Nanobody mutations at the interface with a holo-[acyl-carrier-protein] synthase

Target, holo-[acyl-carrier-protein] synthase from Fretibacterium: MIAGIGIDLCRVSRMQRAVGSLRFVERVFRAEEIAYAESKGNERARAASYASAFAAREAFCKASGVPLARVALASGFCLLRKGGVPEIKLSPEIEALFLPGLPRRLWVSLTHDGDYAAAVVVIERL

Starting nanobody, numbered sequentially: QVQLQESGGGLVQAGGSLRLSCAASGSDFSLGKMGWYRQAPGKQREFVAISVGTRMFYAGSVKGRFTISRDNAKNTVYLQMNSLEPEDTAVYYCNVEWDLKNYWGQGTQVTVSA

The predicted pose of the binder on its target:
């Protein structure tokens, strides 16, 4: 059963400016996300990677009802790329906020075209 | 379990140099954030330098004087501290972040005398 769905767009050019700030990058993104983004060969590709990770956060918040501020403050959201497949990893703190004690599955799909990165998040109740 | 072992602190005169090391064990941190924070008496712990992926970040107060490096084969991060000033006196903590977890070392004292 689908318990939630969220979609979001993040402007790559705006993210490109924002990631010029070390404080912003360190505060918002987890180590694996930074390592993935910084493996890209040019500034635009790096910014698109960060934009995708940010859009995934916002899409998750829309799907789950967890406020973005709580995700950011807890540092409990990481977008992983295992074998090229995007996967969301959450801390136990964040998992407790939207379906405590219930079995669930998170699905994420990403795309990027032009100046936009997009993320869709689906929460499945098992 | 993850363990961090710091070494290299001590007493040095202003203008001198020290090299800190932090050896991590218990996991492969090649994709992790490894870095250094410091805390002077009566102050909050503050960022010094971090290494993540191929990128290094520095606090403004140490840029140009401190160099972070890592040896992924040894799972070790280093901090080369040159042109030390009395204001650099603090306990220096190794930090490793990976898999939504943060690990901290016990700290090593760096004291810079005038």
């Amino acid at each position: 059963m689908i318990a939630g769905i969220g979609i979001d767009l993040c402007r790559v050019s705006r993210m490109q400016r924002a990631v010029g700030s070390l404080r912003f990058v360190e505060r918002v993104f987890r180590a694996e996300e930074i390592a993935y983004a910084e493996s890209k060969g040019n500034e635009r590709a790096r910014a698109a990677s960060y934009a995708s990770a940010f859009a995934a956060r916002e899409a998750f918040c829309k799907a789950s009802g967890v406020p973005l501020a709580r995700v950011a403050l807890a540092s409990g959201f990481c977008l992983l790329r295992k074998g090229g497949v995007p996967e969301i990893k959450l801390s136990p703190e964040i998992e407790a906020l939207f379906l405590p004690g219930l079995p669930r599955r998170l699905w994420v799909s990403l795309t990027h075209d032009g100046d936009y990165a997009a993320a869709v998040v689906v929460i499945e109740r098992l | 379990q993850v363990q961090l072992q710091e070494s290299g602190g001590g007493l040095v005169q202003a203008g001198g140099s020290l090299r800190l090391s932090c050896a991590a064990s218990g996991s492969d941190f090649s994709l992790g954030k490894m870095g250094w924070y410091r805390q002077a008496p009566g102050k909050q712990r503050e960022f010094v330098a971090i290494s993540v992926g191929t990128r290094m970040f520095y606090a403004g107060s140490v840029k140009g004087r401190f160099t972070i490096s890592r040896d992924n084969a040894k799972n070790t991060v280093y901090l080369q501290m040159n042109s030390l000033e009395p204001e650099d006196t603090a306990v220096y903590y190794c930090n490793v972040e990976w898999d939504l977890k943060n690990y901290w070392g016990q700290g090593t004292q760096v004291t810079v005398s005038a």

All structures and binding changes were predicted by computation, not measured in the laboratory.

1. R55E replaced a CDR2 arginine that packed against target E38 and formed a salt bridge with it. The variant was predicted to bind far more weakly than the starting design, which served as the template. It had no reliable pose, probably because the charge reversal turned attraction to E38 into repulsion.

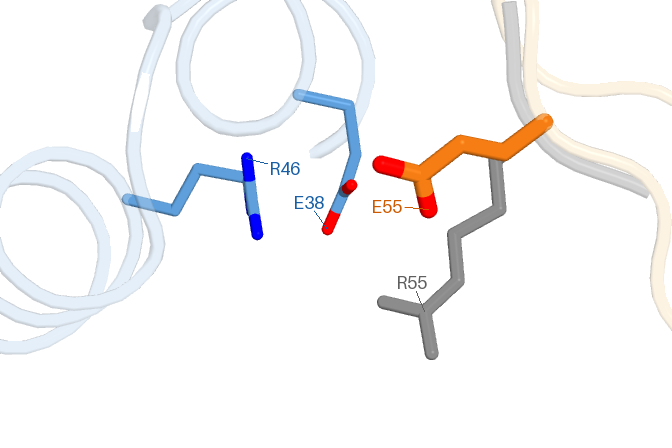
R55E overlaid on the template pose near E38 and R46, with the old side chain gray, the new one orange and target residues blue. In every panel, a dashed line is a polar contact in that particular model; the discussion ignores those that don't recur across predictions.

2. L100A shortened a CDR3 leucine that lay against target R30, G76, C78, K89 and L90. Computed binding fell sharply, and the nanobody could not be placed with confidence. A methyl group was probably too small to fill this site.

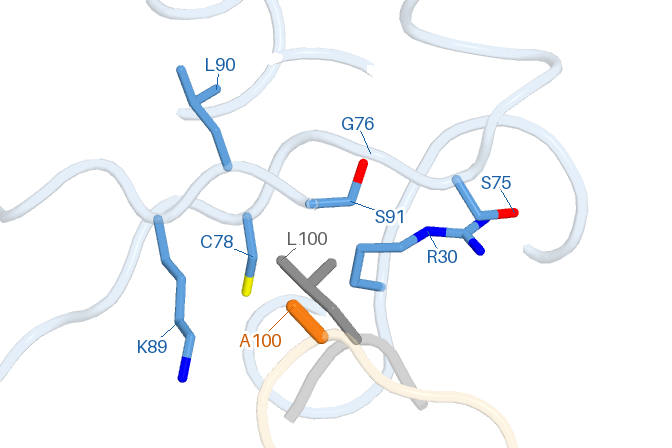
L100A with target R30, G76, C78, K89 and L90.

3. E97L/L100S changed the same leucine and CDR3 E97, which formed a salt bridge with target R30, packed on A31 and hydrogen-bonded to its backbone. The calculation strongly disfavored the pair. No dependable pose emerged, and lost charge pairing, lost nonpolar packing or both could have been responsible.

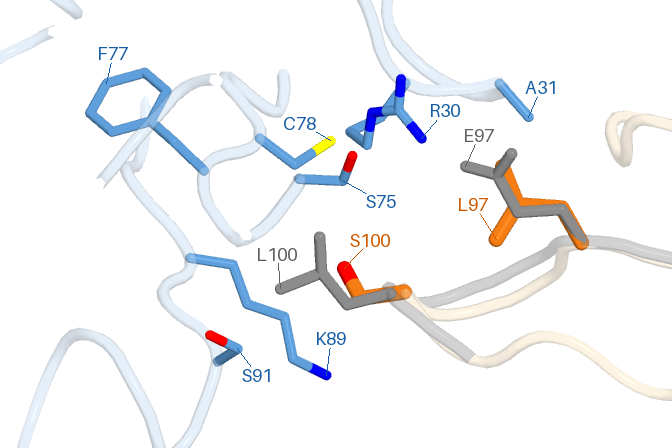
E97L/L100S overlaid on the template pose near target R30, A31, C78 and K89.

4. R55E/D99F combined the charge reversal with replacement of CDR3 D99, which had a salt bridge to target K89 and a backbone hydrogen bond to the nearby, like-charged E32. The variant ranked far worse, and its pose was uncertain. R55E had done as much alone, so the effect of D99F could not be judged.

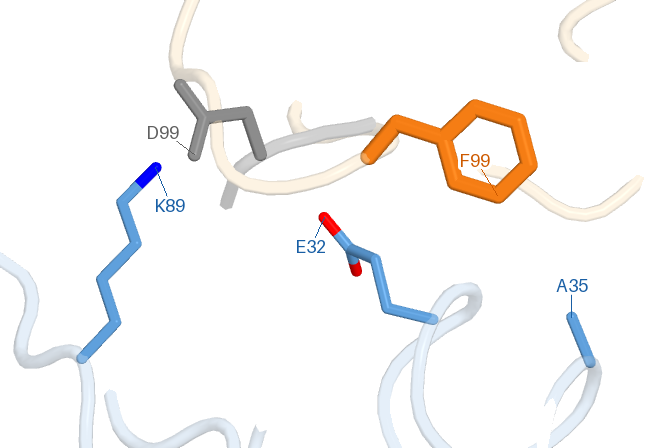
D99F with target E32, A35 and K89.

5. G32F/W98A altered CDR1 G32, which grazed target A31, and CDR3 W98, which packed on target E32. The pair was predicted to bind more weakly. F32 packed on A31 and E32, while A98 made no steady contact. Nanobody R55 gained a hydrogen bond to the E38 backbone, but D99 lost its backbone bond to E32, suggesting that the redistributed bulk had displaced CDR3.

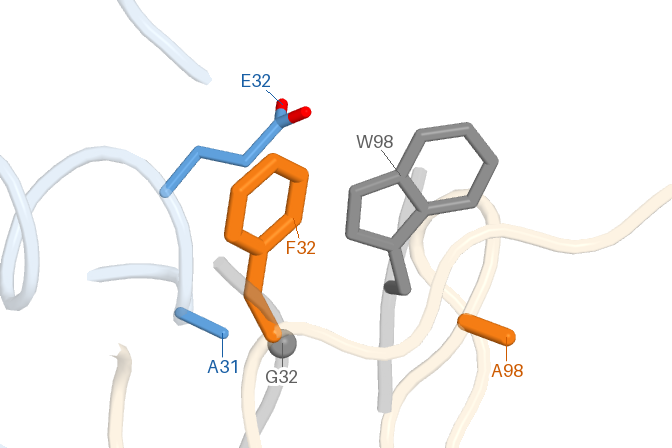
G32F/W98A with target A31 and E32.

6. G53P replaced a CDR2 glycine in marginal contact with target A35. The mutation was expected to hurt binding severely and gave no reliable pose. The loop may have needed glycine's flexibility or small size, and proline offered neither.

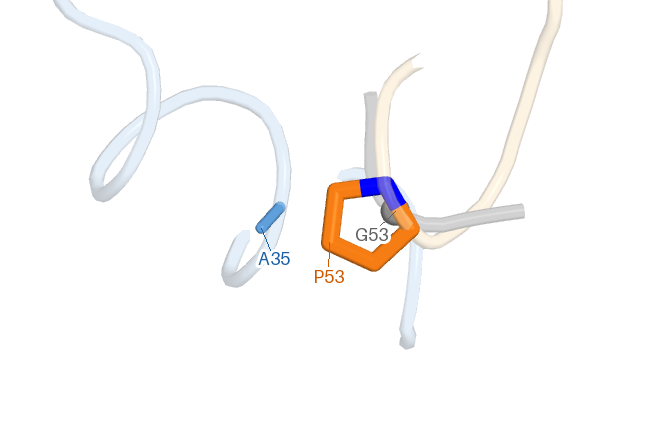
G53P overlaid on the template pose near target A35.

7. I50M changed a CDR2 isoleucine that only brushed target E26. Computed binding went up, and the variant became the template. M50 lightly touched both L22 and E26. Its longer, unbranched side chain may have reached this target helix more easily, although the added contact was slight.

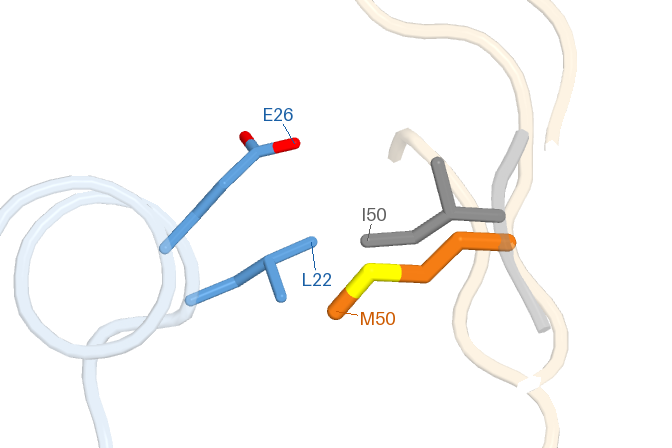
I50M with target L22 and E26.

8. R55L/D99V removed the charged side chains that paired with target E38 and K89; R55 also lay near the like-charged target R46. The variant ranked far worse. L55 packed on I34 and E38, and V99 kept the K89 packing and the backbone bond to E32, but both salt bridges were gone. Nanobody Y37 also lost its hydrogen bond to E26, and F47 its packing on L22. Nonpolar contact apparently could not replace the charge pairs.

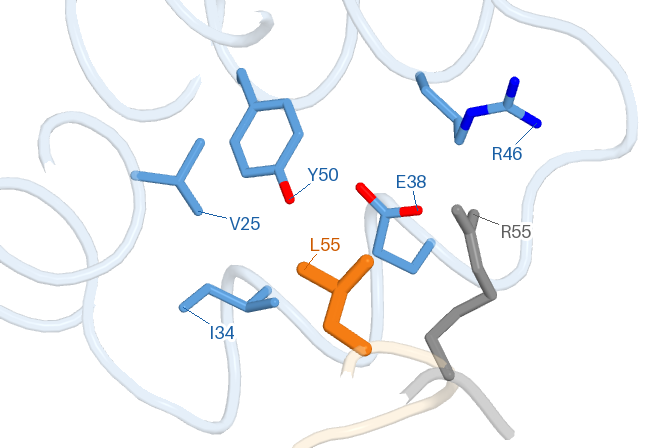
R55L with target I34, E38 and R46.

9. G32V/W98G revisited the glycine beside target A31 and the tryptophan on target E32. The calculation favored this pair, and it became the template. V32 packed on A31 and E32, G98 barely reached E32, and nanobody D99 kept its backbone bond while its charge no longer lay close to E32. Valine may have covered the patch without the disturbance seen with G32F/W98A, though neither mutation was tested alone.

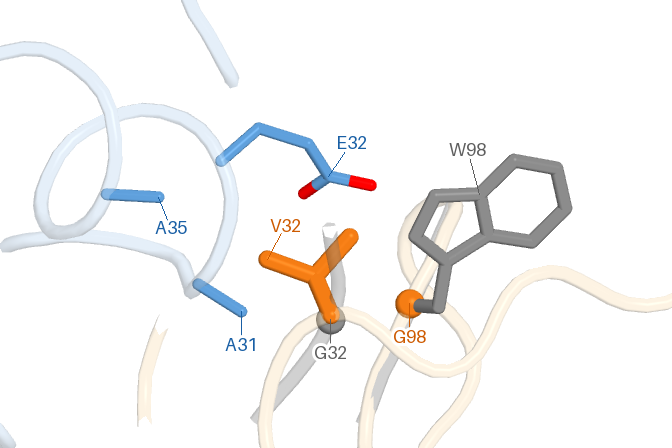
G32V/W98G with target A31, E32 and A35.

10. L31F/F57I changed CDR1 L31, which had no steady target contact, and CDR2 F57, which packed on target L22 and E38. The variant was predicted to bind more tightly and was adopted as the template. F31 likewise made no steady contact, and I57 retained only E38. However, nanobody K33 gained packing on E26 and A31, and E97 on R30, so the benefit may have come indirectly from better seating of these residues.

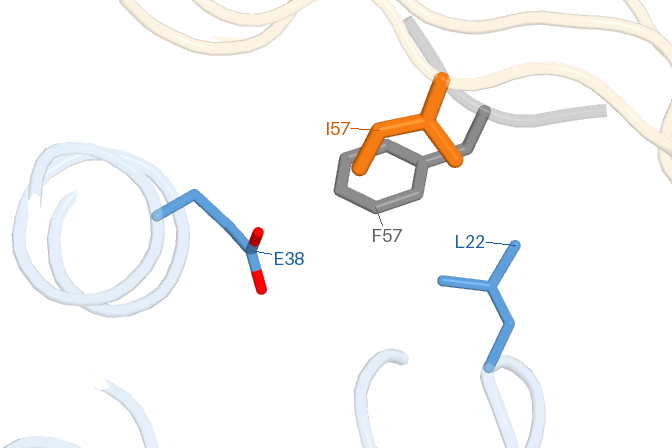
F57I with target L22 and E38.

11. E97L, now alone, replaced the glutamate that engaged target R30 and the A31 backbone. Computed binding dropped steeply, and no confident placement was found. A leucine side chain can form neither a salt bridge nor a hydrogen bond, so the carboxylate was probably what this site required.

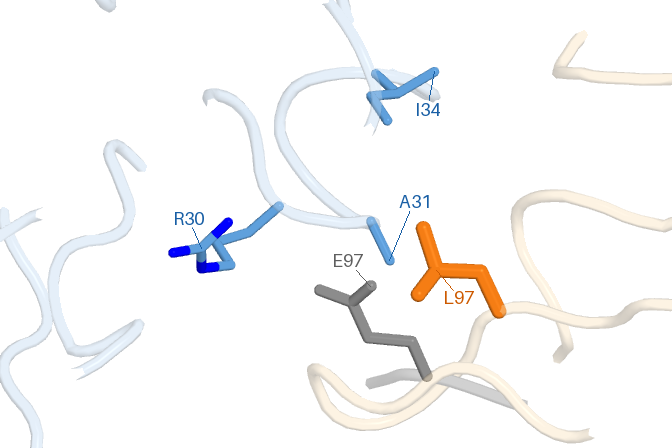
E97L with target R30, A31 and I34.

12. I57F/G98W restored two starting residues, replacing an isoleucine on target E38 and a glycine that skimmed target A31 and E32. The reversion ranked far worse. F57 packed on L22 and W98 on E32, while nanobody F31 gained contact with A35, E38 and S39. However, V32 lost both its contacts, and K33 lost A31. The tryptophan may have competed with V32 for the same surface, although I57F could also have contributed.

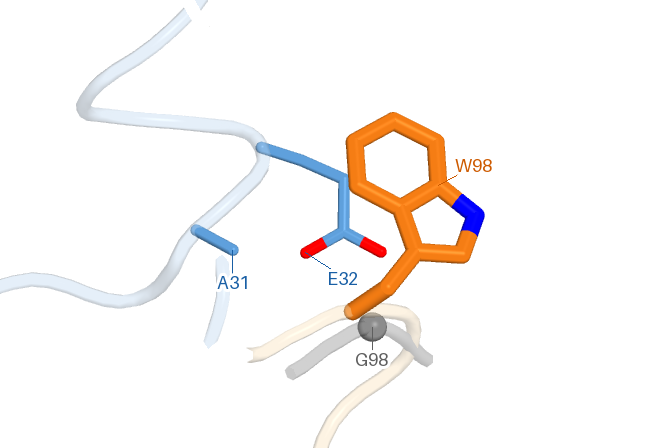
G98W with target A31 and E32.

13. V32F/K33Q altered the valine on target A31 and E32 and the neighboring CDR1 lysine, which packed on target E26, A31 and I34 and formed a salt bridge with E26. Much weaker binding was predicted, with no dependable pose. Glutamine could not keep the salt bridge, and phenylalanine may have crowded the interface, but these effects were not separable.

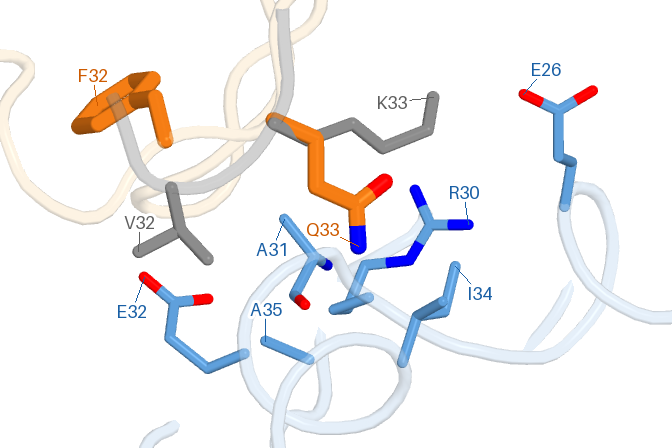
V32F/K33Q overlaid on the template pose near target E26, A31, E32 and I34.

14. D99H/L100I replaced the aspartate paired with target K89 and the leucine, which by then touched target R30, G76, F77, C78 and K89 through S91. The pair was strongly disfavored by the calculation, and its pose was unresolved. Histidine removed the negative charge, while isoleucine, which branches closer to the backbone, may have fitted the leucine site poorly.

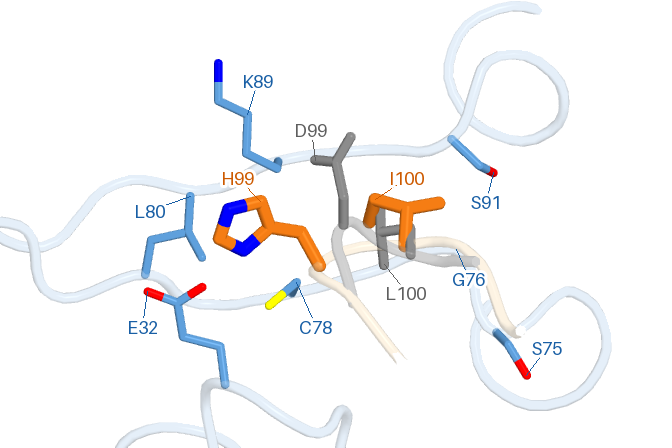
D99H/L100I with target E32, G76, C78, K89 and S91.

15. G53Y put an aromatic ring on the glycine that grazed target A35. Computed binding went down sharply. Y53 packed on A35 and nanobody I57 reached L22, but K33 lost its salt bridge and packing with E26, and M50 lost L22. The added bulk probably shifted the nanobody, consistent with the preference for glycine suggested by G53P.

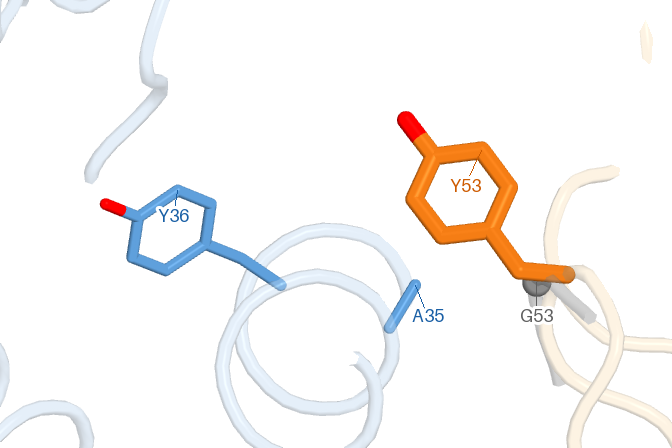
G53Y with target A35 and Y36.

16. V32W/E97Y introduced large aromatics in place of the valine on target A31 and E32 and the glutamate paired with target R30. The variant ranked far worse and could not be positioned reliably. Loss of the carboxylate may have sufficed, as with E97L, leaving the role of W32 uncertain.

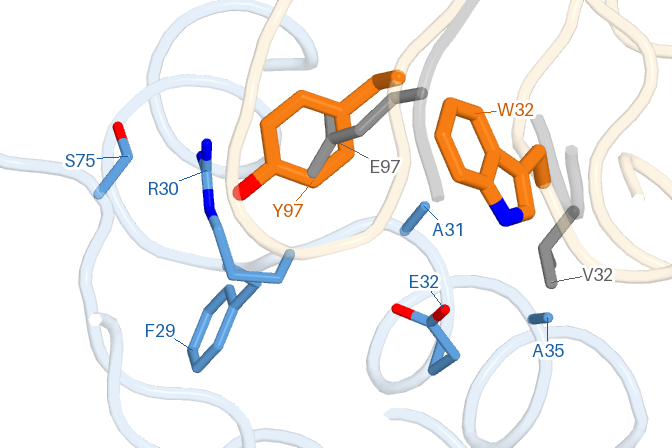
V32W/E97Y overlaid on the template pose near target R30, A31 and E32.

17. K33R/R55Y changed the residues that formed salt bridges with target E26 and E38. The combination was expected to hurt binding greatly, and no confident pose resulted. Tyrosine removed the positive charge facing E38, like every other mutation at position 55. Arginine preserved the charge at 33, but its own effect remained unknown.

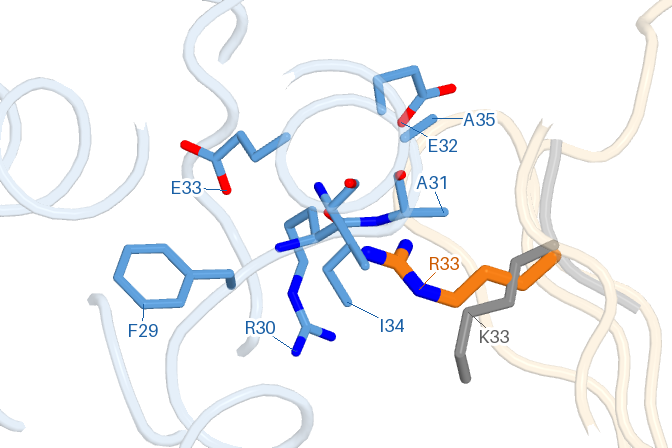
K33R overlaid on the template pose near target R30, A31 and I34.

The best design was variant 10, which carried L31F/G32V/I50M/F57I/W98G. It had a confidently modelled interface and was predicted to bind far more tightly than the starting nanobody.

Final sequence: QVQLQESGGGLVQAGGSLRLSCAASGSDFSFVKMGWYRQAPGKQREFVAMSVGTRMIYAGSVKGRFTISRDNAKNTVYLQMNSLEPEDTAVYYCNVEGDLKNYWGQGTQVTVSA

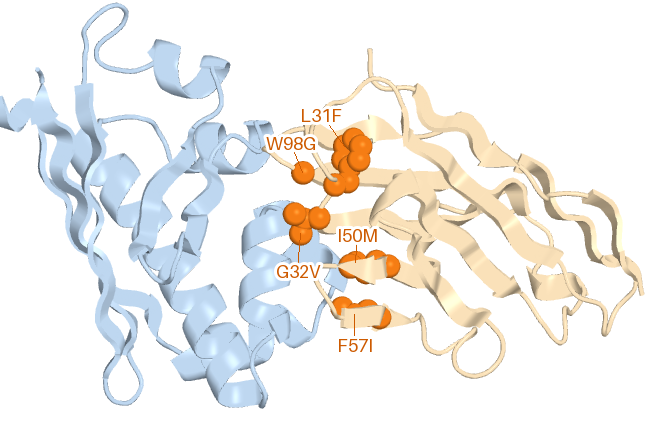
The final complex, with the target pale blue, the nanobody pale orange and side chains that differ from the start as orange spheres.

Against this target, the predictions favored keeping four charge pairs: nanobody K33 with target E26, R55 with E38, E97 with R30, and D99 with K89. Single mutations supported R55 and E97, whereas K33 and D99 were changed only in combinations. Leucine was favored at position 100, against target R30, G76 through C78 and K89 through S91.

Around these anchors, the calculation preferred moderately sized nonpolar side chains: V32 on target A31 and E32, together with glycine at 98; M50 on L22 and E26; and I57 on E38, together with F31. Nanobody Y37 hydrogen-bonded to E26, F47 packed on L22, and V52 on I34 and A35, but none of these three was varied. The predictions argued against neutralizing or reversing the paired charges, shrinking L100, and placing proline or bulk at G53. Variants that introduced an aromatic residue at 32 or 98 also ranked worse, though each carried a second mutation.